Student: The target is the HTH TFE/IIEalpha-type domain of transcription factor E from Staphylothermus marinus. Its site mixes hydrophobic and charged side chains across strands, helices and loops. How can an antibody Fv cover the greasy parts without burying charges unpaired?

The target sequence is: MYGEKAKKVLLHIIRSGGIVAEETLGKDIGMKSNEARKILQQLADEAILRYKTGRVGDKTLHLWILNIDQIE

The starting Fv is: VH: QVQLVQSGAEVKKPGASVKVSCKGSGYTFTDYAIHWVRQAPGQRLEWIGEIDAYRGMTKYNQKFKGRVTLTVDISASTAYMELSSLRSEDTAVYYCAREAYSENAFQLDIWGQGTLVTVSS VL: DVVMTQSPLSLPVTPGEPASISCRSSQSLNRDLRYTVFNWYLQKPGQSPQLLIYGISNRASGVPDRFSGSGSGTDFTLKISRVEAEDVGVYYCMQDYIPPGTFGQGTKVEIK

Backbone model:
């Protein structure tokens, strides 16, 4: 169901307090940006994550949030 | 000035559909999600769903799944909510609201003026 | 779905007096997360809802400092230190930690 890379992404999100920015995730876990985004989308398709856009200062962040009921 | 302006009131018969528009102005439309919330007369606010304006990703309240479709037209800075198979219980004021992120919090910081949808025989 | 229960549902107040509104969630909302989705909205008579408090305790732009929010876990509180006539309306708590987003029943604050 989930490969080793998907587990790596999910564990990182959990350790990060349930939220990560797409813009930094690949670099933070040593993964190519397009591969990280593909895995994020896969996890969202299975309702493990949800996607939100957030404006912080003058930057737009693409945020991926752990669904709290899926971690229990 | 940041604002959301919704389309006008609608009167519909049971079984019909309604499509409510929500035009954003004064901000970059693709930087924020749009939420839809309704309020039946004398009742609490009820969340319908959300749509991200950048990628068009949606999340629906399962109560409405199969009857609600959320879309965006980025070039017009407009979000749409279509509700089908209308029932008298769907009579409500329908709001759109922009979701912002600040201080590690997500919040509905700007609301449209509301659109009354009346479903009657 | 997470049920949000407000108390009281009706709150008649004398101008100048404090008011307190409780909101209790059916599930704990405090999960060692680095984000929050617990907010208070005010719907004044004949108006759309407006953001009042976000992230449990942050006042939205233009909201006077007589409004304060607090809480964690299942118990959240909105306080008005000194009610003014412009504060009348229906107050709603809202969570979206656990989809779908859900609102409390509303607390109608009115001048007696």

Tutor: We can compare each variant with the baseline, the best design so far. All structures and outcomes here come from computation, and none from experiment. H: and L: mark the antibody's heavy and light chains, unprefixed residues are the target's, and numbering is sequential along each chain.

Student: What does H:arginine 55 to threonine do?

Tutor: This CDR-H2 arginine forms a salt bridge with Glu22 and rests on Tyr51, though it lies near the like-charged Arg37. The edit is predicted to be deleterious and is dropped. Threonine keeps only the Tyr51 contact, so losing the bridge probably outweighs any relief from repulsion.

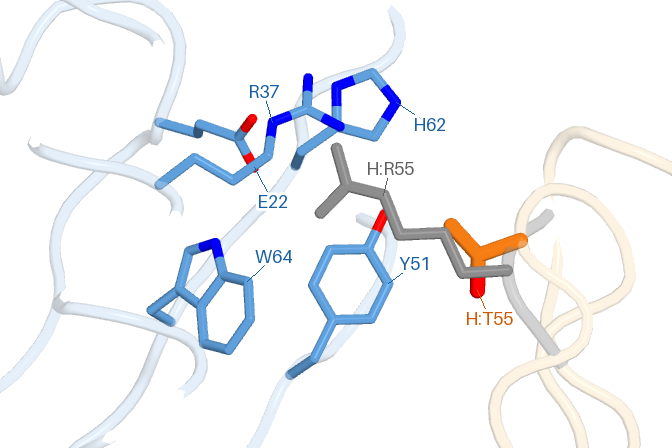
H:arginine 55 to threonine near Glu22, Arg37 and Tyr51, with the old side chain gray, the new one orange and target residues blue. In every panel, a dashed line is a polar contact in that particular model; only those that persist from model to model count as bonds in the text.

Student: And L:tyrosine 97 to leucine?

Tutor: In CDR-L3, this tyrosine has a backbone hydrogen bond with Arg50. Leucine is predicted to be beneficial and enters the baseline. It only grazes Ile68, and although H:Asp52 gains a hydrogen bond to the Thr53 backbone, the contacts offer no clear explanation.

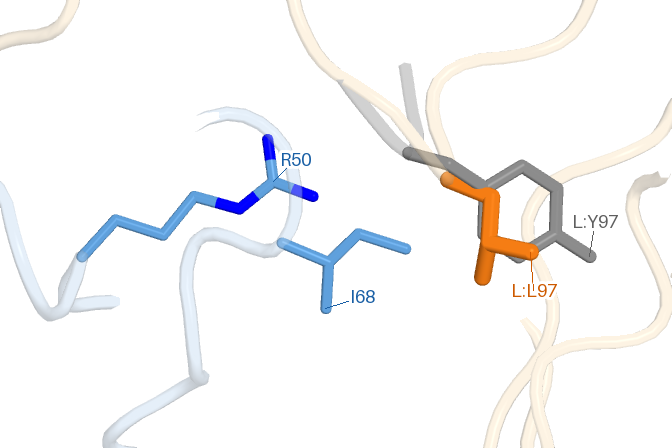
L:tyrosine 97 to leucine, with Arg50 and Ile68.

Student: What about H:asparagine 104 to glycine?

Tutor: This CDR-H3 residue has no lasting contact with the target. The edit is predicted to be neutral, so asparagine stays. Glycine makes no lasting contact either, which may explain the indifference.

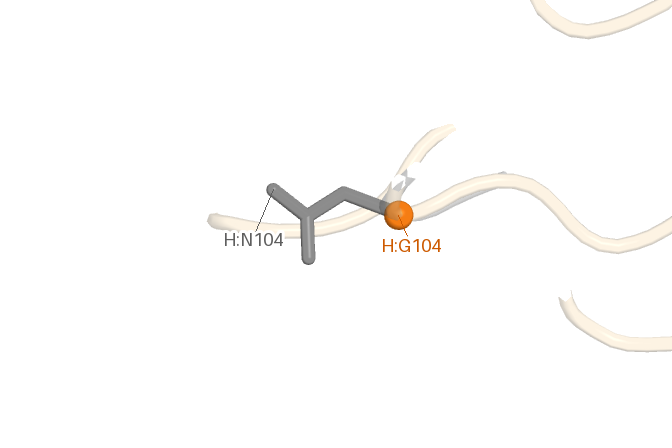
H:asparagine 104 to glycine, with no target residue close enough to draw.

Student: Suppose we combine H:aspartate 31 to tyrosine, H:phenylalanine 106 to tryptophan, L:aspartate 32 to glycine and L:valine 37 to proline?

Tutor: H:Asp31 in CDR-H1 pairs with Arg55 and hydrogen-bonds to Thr60. H:Phe106 in CDR-H3 lies against Ile19, Lys52, Leu63 and Ile65. In CDR-L1, L:Asp32 brushes Gly17, while L:Val37 has no regular partner. The combination is predicted to be deleterious and is discarded. Tyrosine loses the polar bonds, tryptophan reaches only Lys52 and Ile65, and neither new light-chain residue engages the target. Proline might distort its loop, but no edit is isolated.

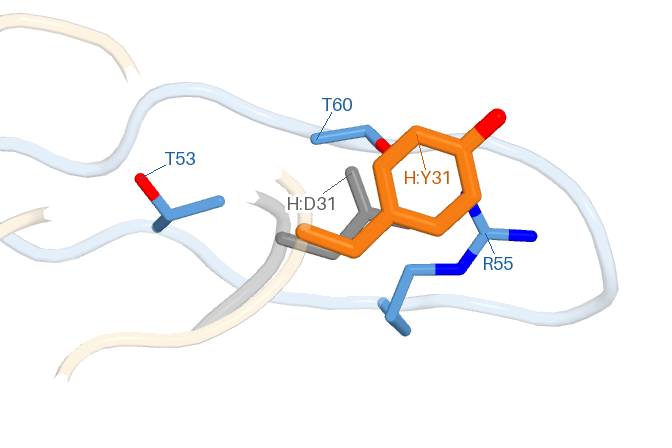
H:aspartate 31 to tyrosine, with Thr53, Arg55 and Thr60.

Student: How about H:arginine 55 to tryptophan, L:arginine 31 to isoleucine and L:leucine 33 to histidine?

Tutor: H:Arg55 bridges to Glu22. In CDR-L1, L:Arg31 skims Ile68 and L:Leu33 contacts Gly17 and Ile68. This variant is predicted to be strongly deleterious, so the baseline stands. The new light-chain residues keep those partners, while tryptophan leans on Arg37 and Tyr51. The Glu22 bridge and the hydrogen bonds from H:Asp52 to Thr53 disappear, and both losses may contribute.

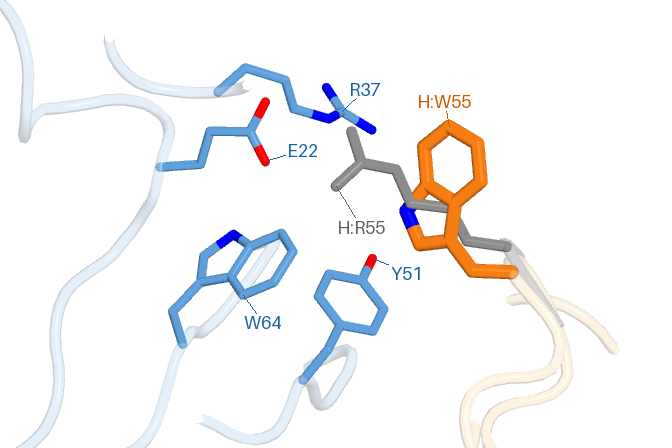
H:arginine 55 to tryptophan, with Glu22, Arg37, Tyr51 and Trp64.

Student: What of H:arginine 55 to tyrosine, H:methionine 57 to isoleucine, H:leucine 108 to phenylalanine and L:isoleucine 98 to threonine?

Tutor: Beside the arginine's Glu22 bridge, H:Met57 touches Gln41, Tyr51 and Trp64. H:Leu108 in CDR-H3 has no stable contact, and L:Ile98 in CDR-L3 covers Ile68 and Asp69. Together the edits are predicted to be deleterious, and none is kept. Tyrosine hydrogen-bonds to Glu22 and Arg37, isoleucine loses Gln41, phenylalanine stays unengaged, and threonine scarcely reaches its partners. The cost could lie in lost charge pairing, looser packing or both.

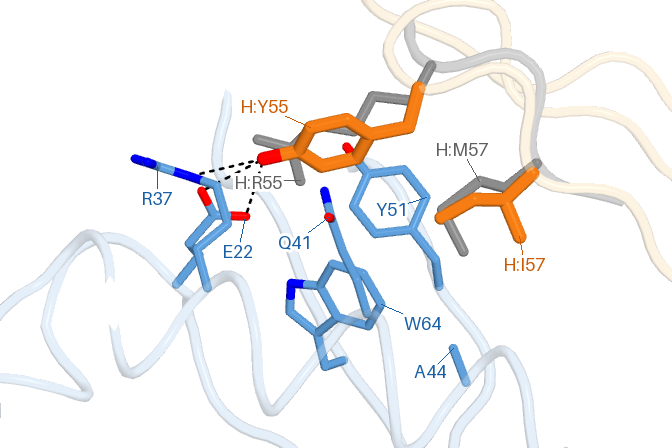
H:arginine 55 to tyrosine and H:methionine 57 to isoleucine, with Glu22, Arg37, Gln41, Tyr51 and Trp64.

Student: And H:aspartate 31 to tyrosine, H:tyrosine 54 to glutamate, H:phenylalanine 106 to tryptophan and L:glycine 101 to leucine?

Tutor: H:Asp31 engages Arg55 and Thr60, H:Tyr54 in CDR-H2 rests on His62, and H:Phe106 covers the patch around Ile19. L:Gly101 in CDR-L3 has no settled contact. The set is predicted to be slightly beneficial and becomes the baseline. Tyrosine hydrogen-bonds to Arg55 and glutamate to His62, while leucine stays unengaged. Tryptophan now covers the whole patch and bonds to the Thr53 backbone, presumably through its ring NH. These bonds may help, but the same tyrosine and tryptophan also appear in a deleterious combination, so context seems to matter.

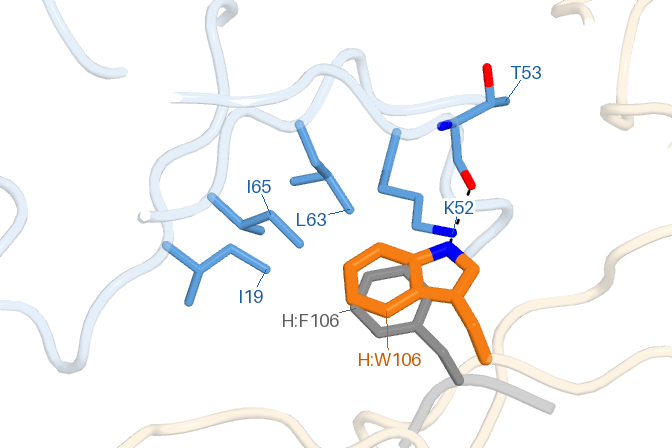
H:phenylalanine 106 to tryptophan, with Ile19, Lys52, Thr53, Leu63 and Ile65.

Student: What does L:aspartate 32 to glycine do alone?

Tutor: The aspartate just brushes Gly17. Replacing it is predicted to be neutral, and the baseline is unchanged. Glycine makes the same faint contact, suggesting the side chain adds little.

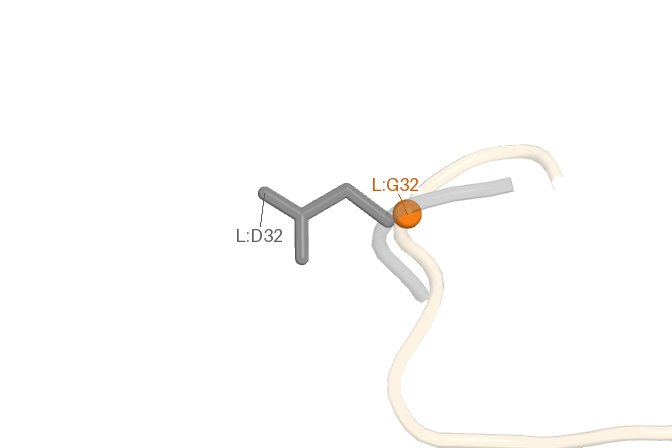
L:aspartate 32 to glycine, with no target residue close enough to draw.

Student: What about H:glutamate 54 to tyrosine, H:tryptophan 106 to phenylalanine, L:aspartate 32 to arginine and L:leucine 97 to glutamine?

Tutor: The heavy-chain pair hydrogen-bond to His62 and Thr53, L:Asp32 grazes Gly17, and L:Leu97 now has a backbone bond with Arg50. The variant is predicted to be strongly deleterious and is set aside. Those hydrogen bonds vanish, though both rings still pack, and the new light-chain residues make only glancing contact. The heavy-chain edits restore residues from an only slightly poorer baseline, so the light-chain edits or the combination may explain the large drop.

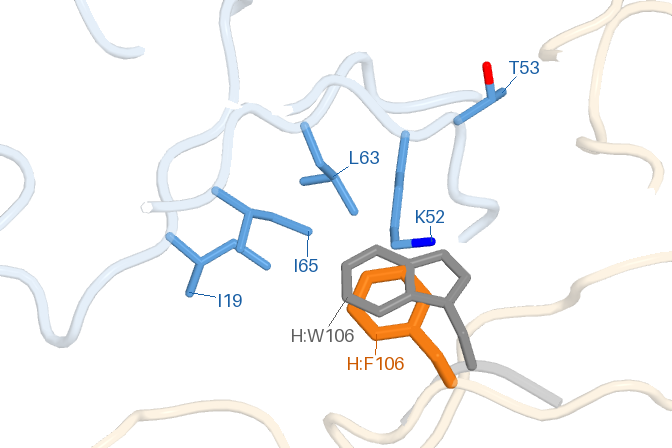
H:tryptophan 106 to phenylalanine, with Ile19, Lys52, Thr53, Leu63 and Ile65.

Student: And H:arginine 55 to tyrosine by itself?

Tutor: Here arginine pairs with Glu22 and lies against Tyr51 and His62. Tyrosine is predicted to be deleterious, so arginine remains. The ring keeps that packing and hydrogen-bonds to Glu22, which suggests an uncharged bond cannot replace the salt bridge.

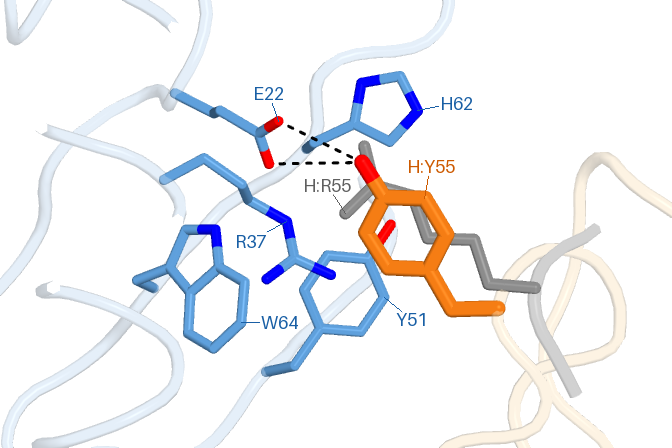
H:arginine 55 to tyrosine, with Glu22, Arg37, Tyr51 and His62.

Student: How does L:tyrosine 35 to leucine fare?

Tutor: This CDR-L1 tyrosine covers Gly18, Ile19 and Ile65 and hydrogen-bonds to the Leu66 backbone. The swap is predicted to be neutral and is not adopted. Leucine retains Ile19 and Ile65, so hydrophobic cover may matter more than the hydroxyl.

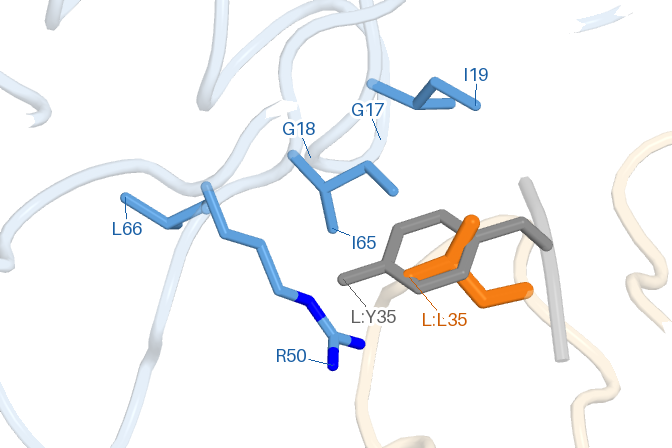
L:tyrosine 35 to leucine, with Gly18, Ile19, Ile65 and Leu66.

Student: And H:aspartate 52 to leucine?

Tutor: The CDR-H2 aspartate sits against Tyr51 and hydrogen-bonds to Thr53. Leucine is predicted to be slightly deleterious, so aspartate stays. It touches both residues but cannot make that bond, and H:Glu50 loses its bridge to Lys52. Packing probably compensates only partly.

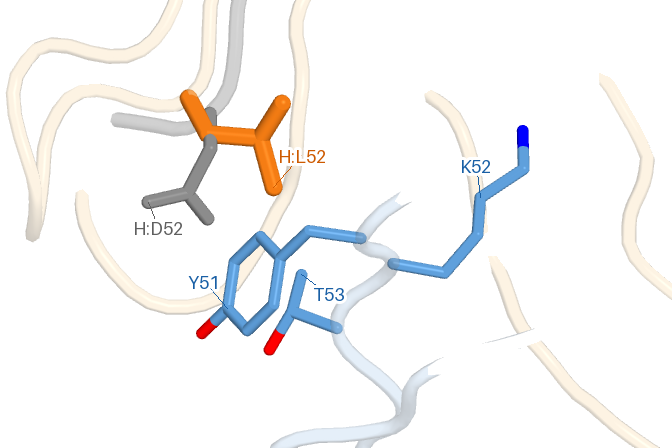
H:aspartate 52 to leucine, with Tyr51, Lys52 and Thr53.

Student: What about H:alanine 53 to proline, H:threonine 58 to arginine and L:aspartate 32 to glycine?

Tutor: Neither CDR-H2 residue contacts the target consistently, and L:Asp32 only skims Gly17. The trio is predicted to be slightly beneficial and is carried into the baseline. The contacts are unchanged and do not explain the gain. Proline might stiffen its loop, but that is conjecture.

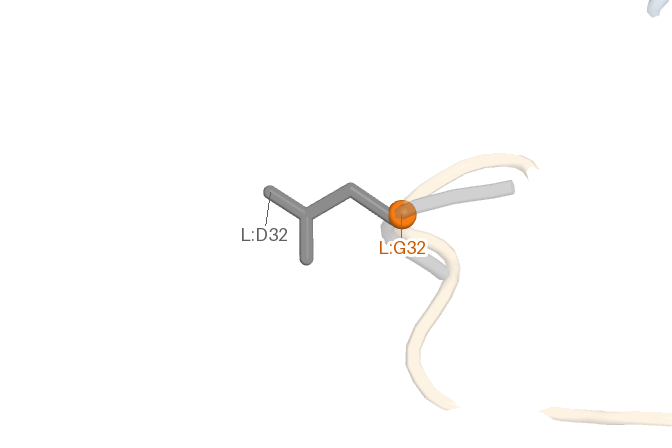
L:aspartate 32 to glycine, with no target residue near enough to show.

Student: What does L:phenylalanine 38 to leucine do?

Tutor: This CDR-L1 ring has no persistent target partner. Leucine is predicted to be neutral and is not retained. It finds no partner either, and shifts elsewhere apparently balance out.

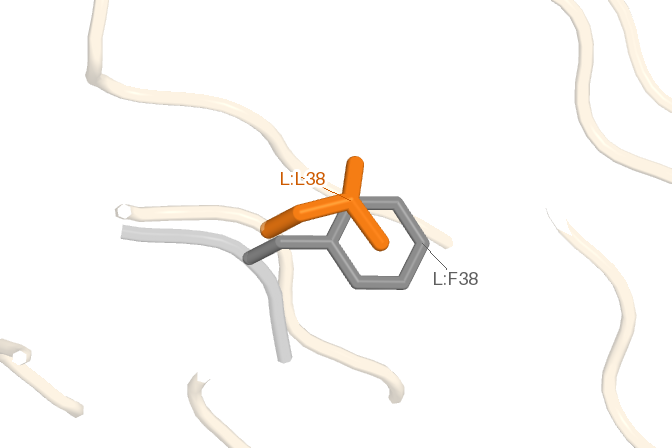
L:phenylalanine 38 to leucine, with no target residue near enough to show.

Student: Suppose we take H:methionine 57 to histidine, H:tryptophan 106 to isoleucine, L:arginine 34 to valine and L:aspartate 96 to glutamine?

Tutor: H:Met57 rests on Tyr51 and Trp64, and H:Trp106 covers the Ile19 patch. L:Arg34 in CDR-L1 bonds to the backbones of Ser16 and Gly17, while L:Asp96 in CDR-L3 bridges to Arg50 and Lys52. This set is predicted to be strongly deleterious and is dropped. No reliable bound arrangement emerges, so new contacts are unknown. Removing packing and charge pairing together plausibly undermines the interface.

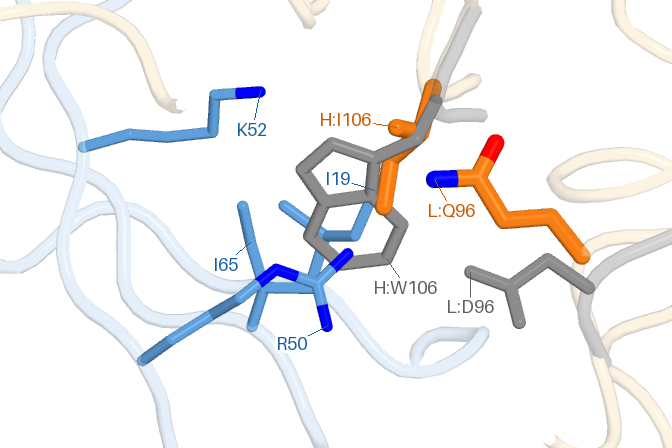
H:tryptophan 106 to isoleucine and L:aspartate 96 to glutamine near Ile19, Arg50, Lys52 and Ile65, with the old binder overlaid on the new pose.

Student: And H:methionine 57 to isoleucine alone?

Tutor: Methionine contacts Tyr51 and Trp64. The edit is predicted to be neutral, leaving the baseline as it is. Isoleucine keeps only Tyr51, and polar contacts gained elsewhere may offset the loss.

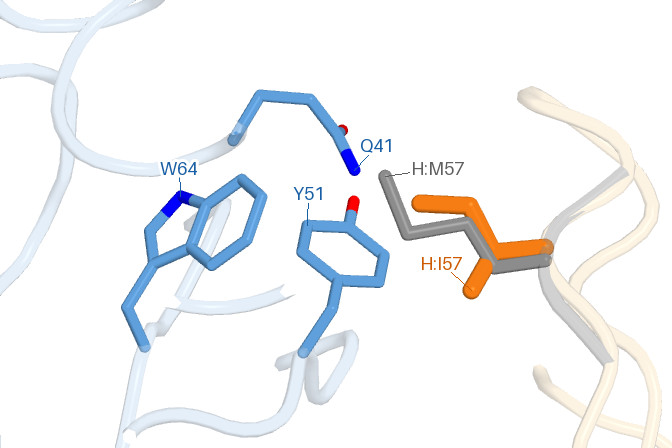
H:methionine 57 to isoleucine, with Gln41, Tyr51 and Trp64.

Student: What of H:tyrosine 32 to glutamate, H:tryptophan 106 to aspartate and L:arginine 34 to glutamine?

Tutor: H:Tyr32 in CDR-H1 leans on Arg55, H:Trp106 occupies the Ile19 patch, and L:Arg34 meets Ser16, Gly17 and Ile19. These edits are predicted to be strongly deleterious and are not kept. The complex is too uncertain to assign contacts. Burying a carboxylate against hydrophobic residues is a likely cost, though the other edits may contribute.

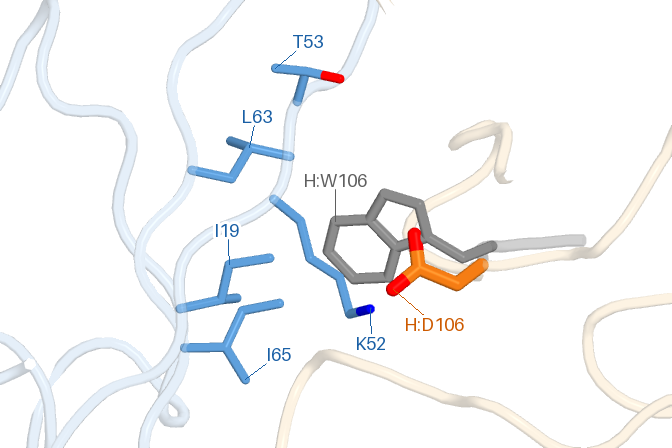
H:tryptophan 106 to aspartate, with Ile19, Lys52, Thr53, Leu63 and Ile65.

Student: Which design is best overall?

Tutor: The current baseline, which is predicted to be far better than the start and has a confidently modelled interface. Its new residues are H:Tyr31, H:Pro53, H:Glu54, H:Arg58, H:Trp106, L:Gly32, L:Leu97 and L:Leu101.

Its sequence is: VH: QVQLVQSGAEVKKPGASVKVSCKGSGYTFTYYAIHWVRQAPGQRLEWIGEIDPERGMRKYNQKFKGRVTLTVDISASTAYMELSSLRSEDTAVYYCAREAYSENAWQLDIWGQGTLVTVSS VL: DVVMTQSPLSLPVTPGEPASISCRSSQSLNRGLRYTVFNWYLQKPGQSPQLLIYGISNRASGVPDRFSGSGSGTDFTLKISRVEAEDVGVYYCMQDLIPPLTFGQGTKVEIK

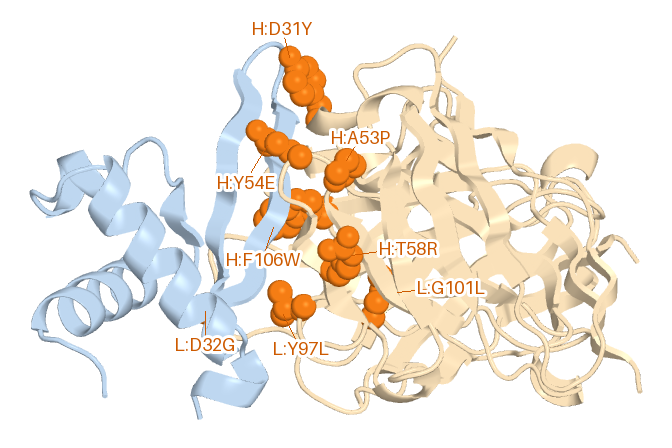
The whole final complex, with the target pale blue, the binder pale orange and side chains that differ from the start as orange spheres.

Student: So what does this target want from a binder?

Tutor: The predictions favor a large aromatic at H:106 over Ile19, Lys52, Leu63 and Ile65, arginine at H:55 facing Glu22, and leucine over tyrosine at L:97. They mildly prefer a hydrogen-bonding aspartate at H:52 for Thr53, and accept hydrophobic alternatives at L:35 and H:57.

The best model also sets H:Glu50, H:Glu99 and L:Asp96 around Lys52, with L:Asp96 reaching Arg50 too. H:Tyr101 covers Val56 and Leu63, and L:Arg34 bonds to the backbone at Ser16 and Gly17, though no variant isolates these roles.

The predictions disfavor trading the Glu22 salt bridge for an uncharged side chain, even one that hydrogen-bonds. They also weigh heavily against combinations that remove both the ring at H:106 and the arginine at L:34.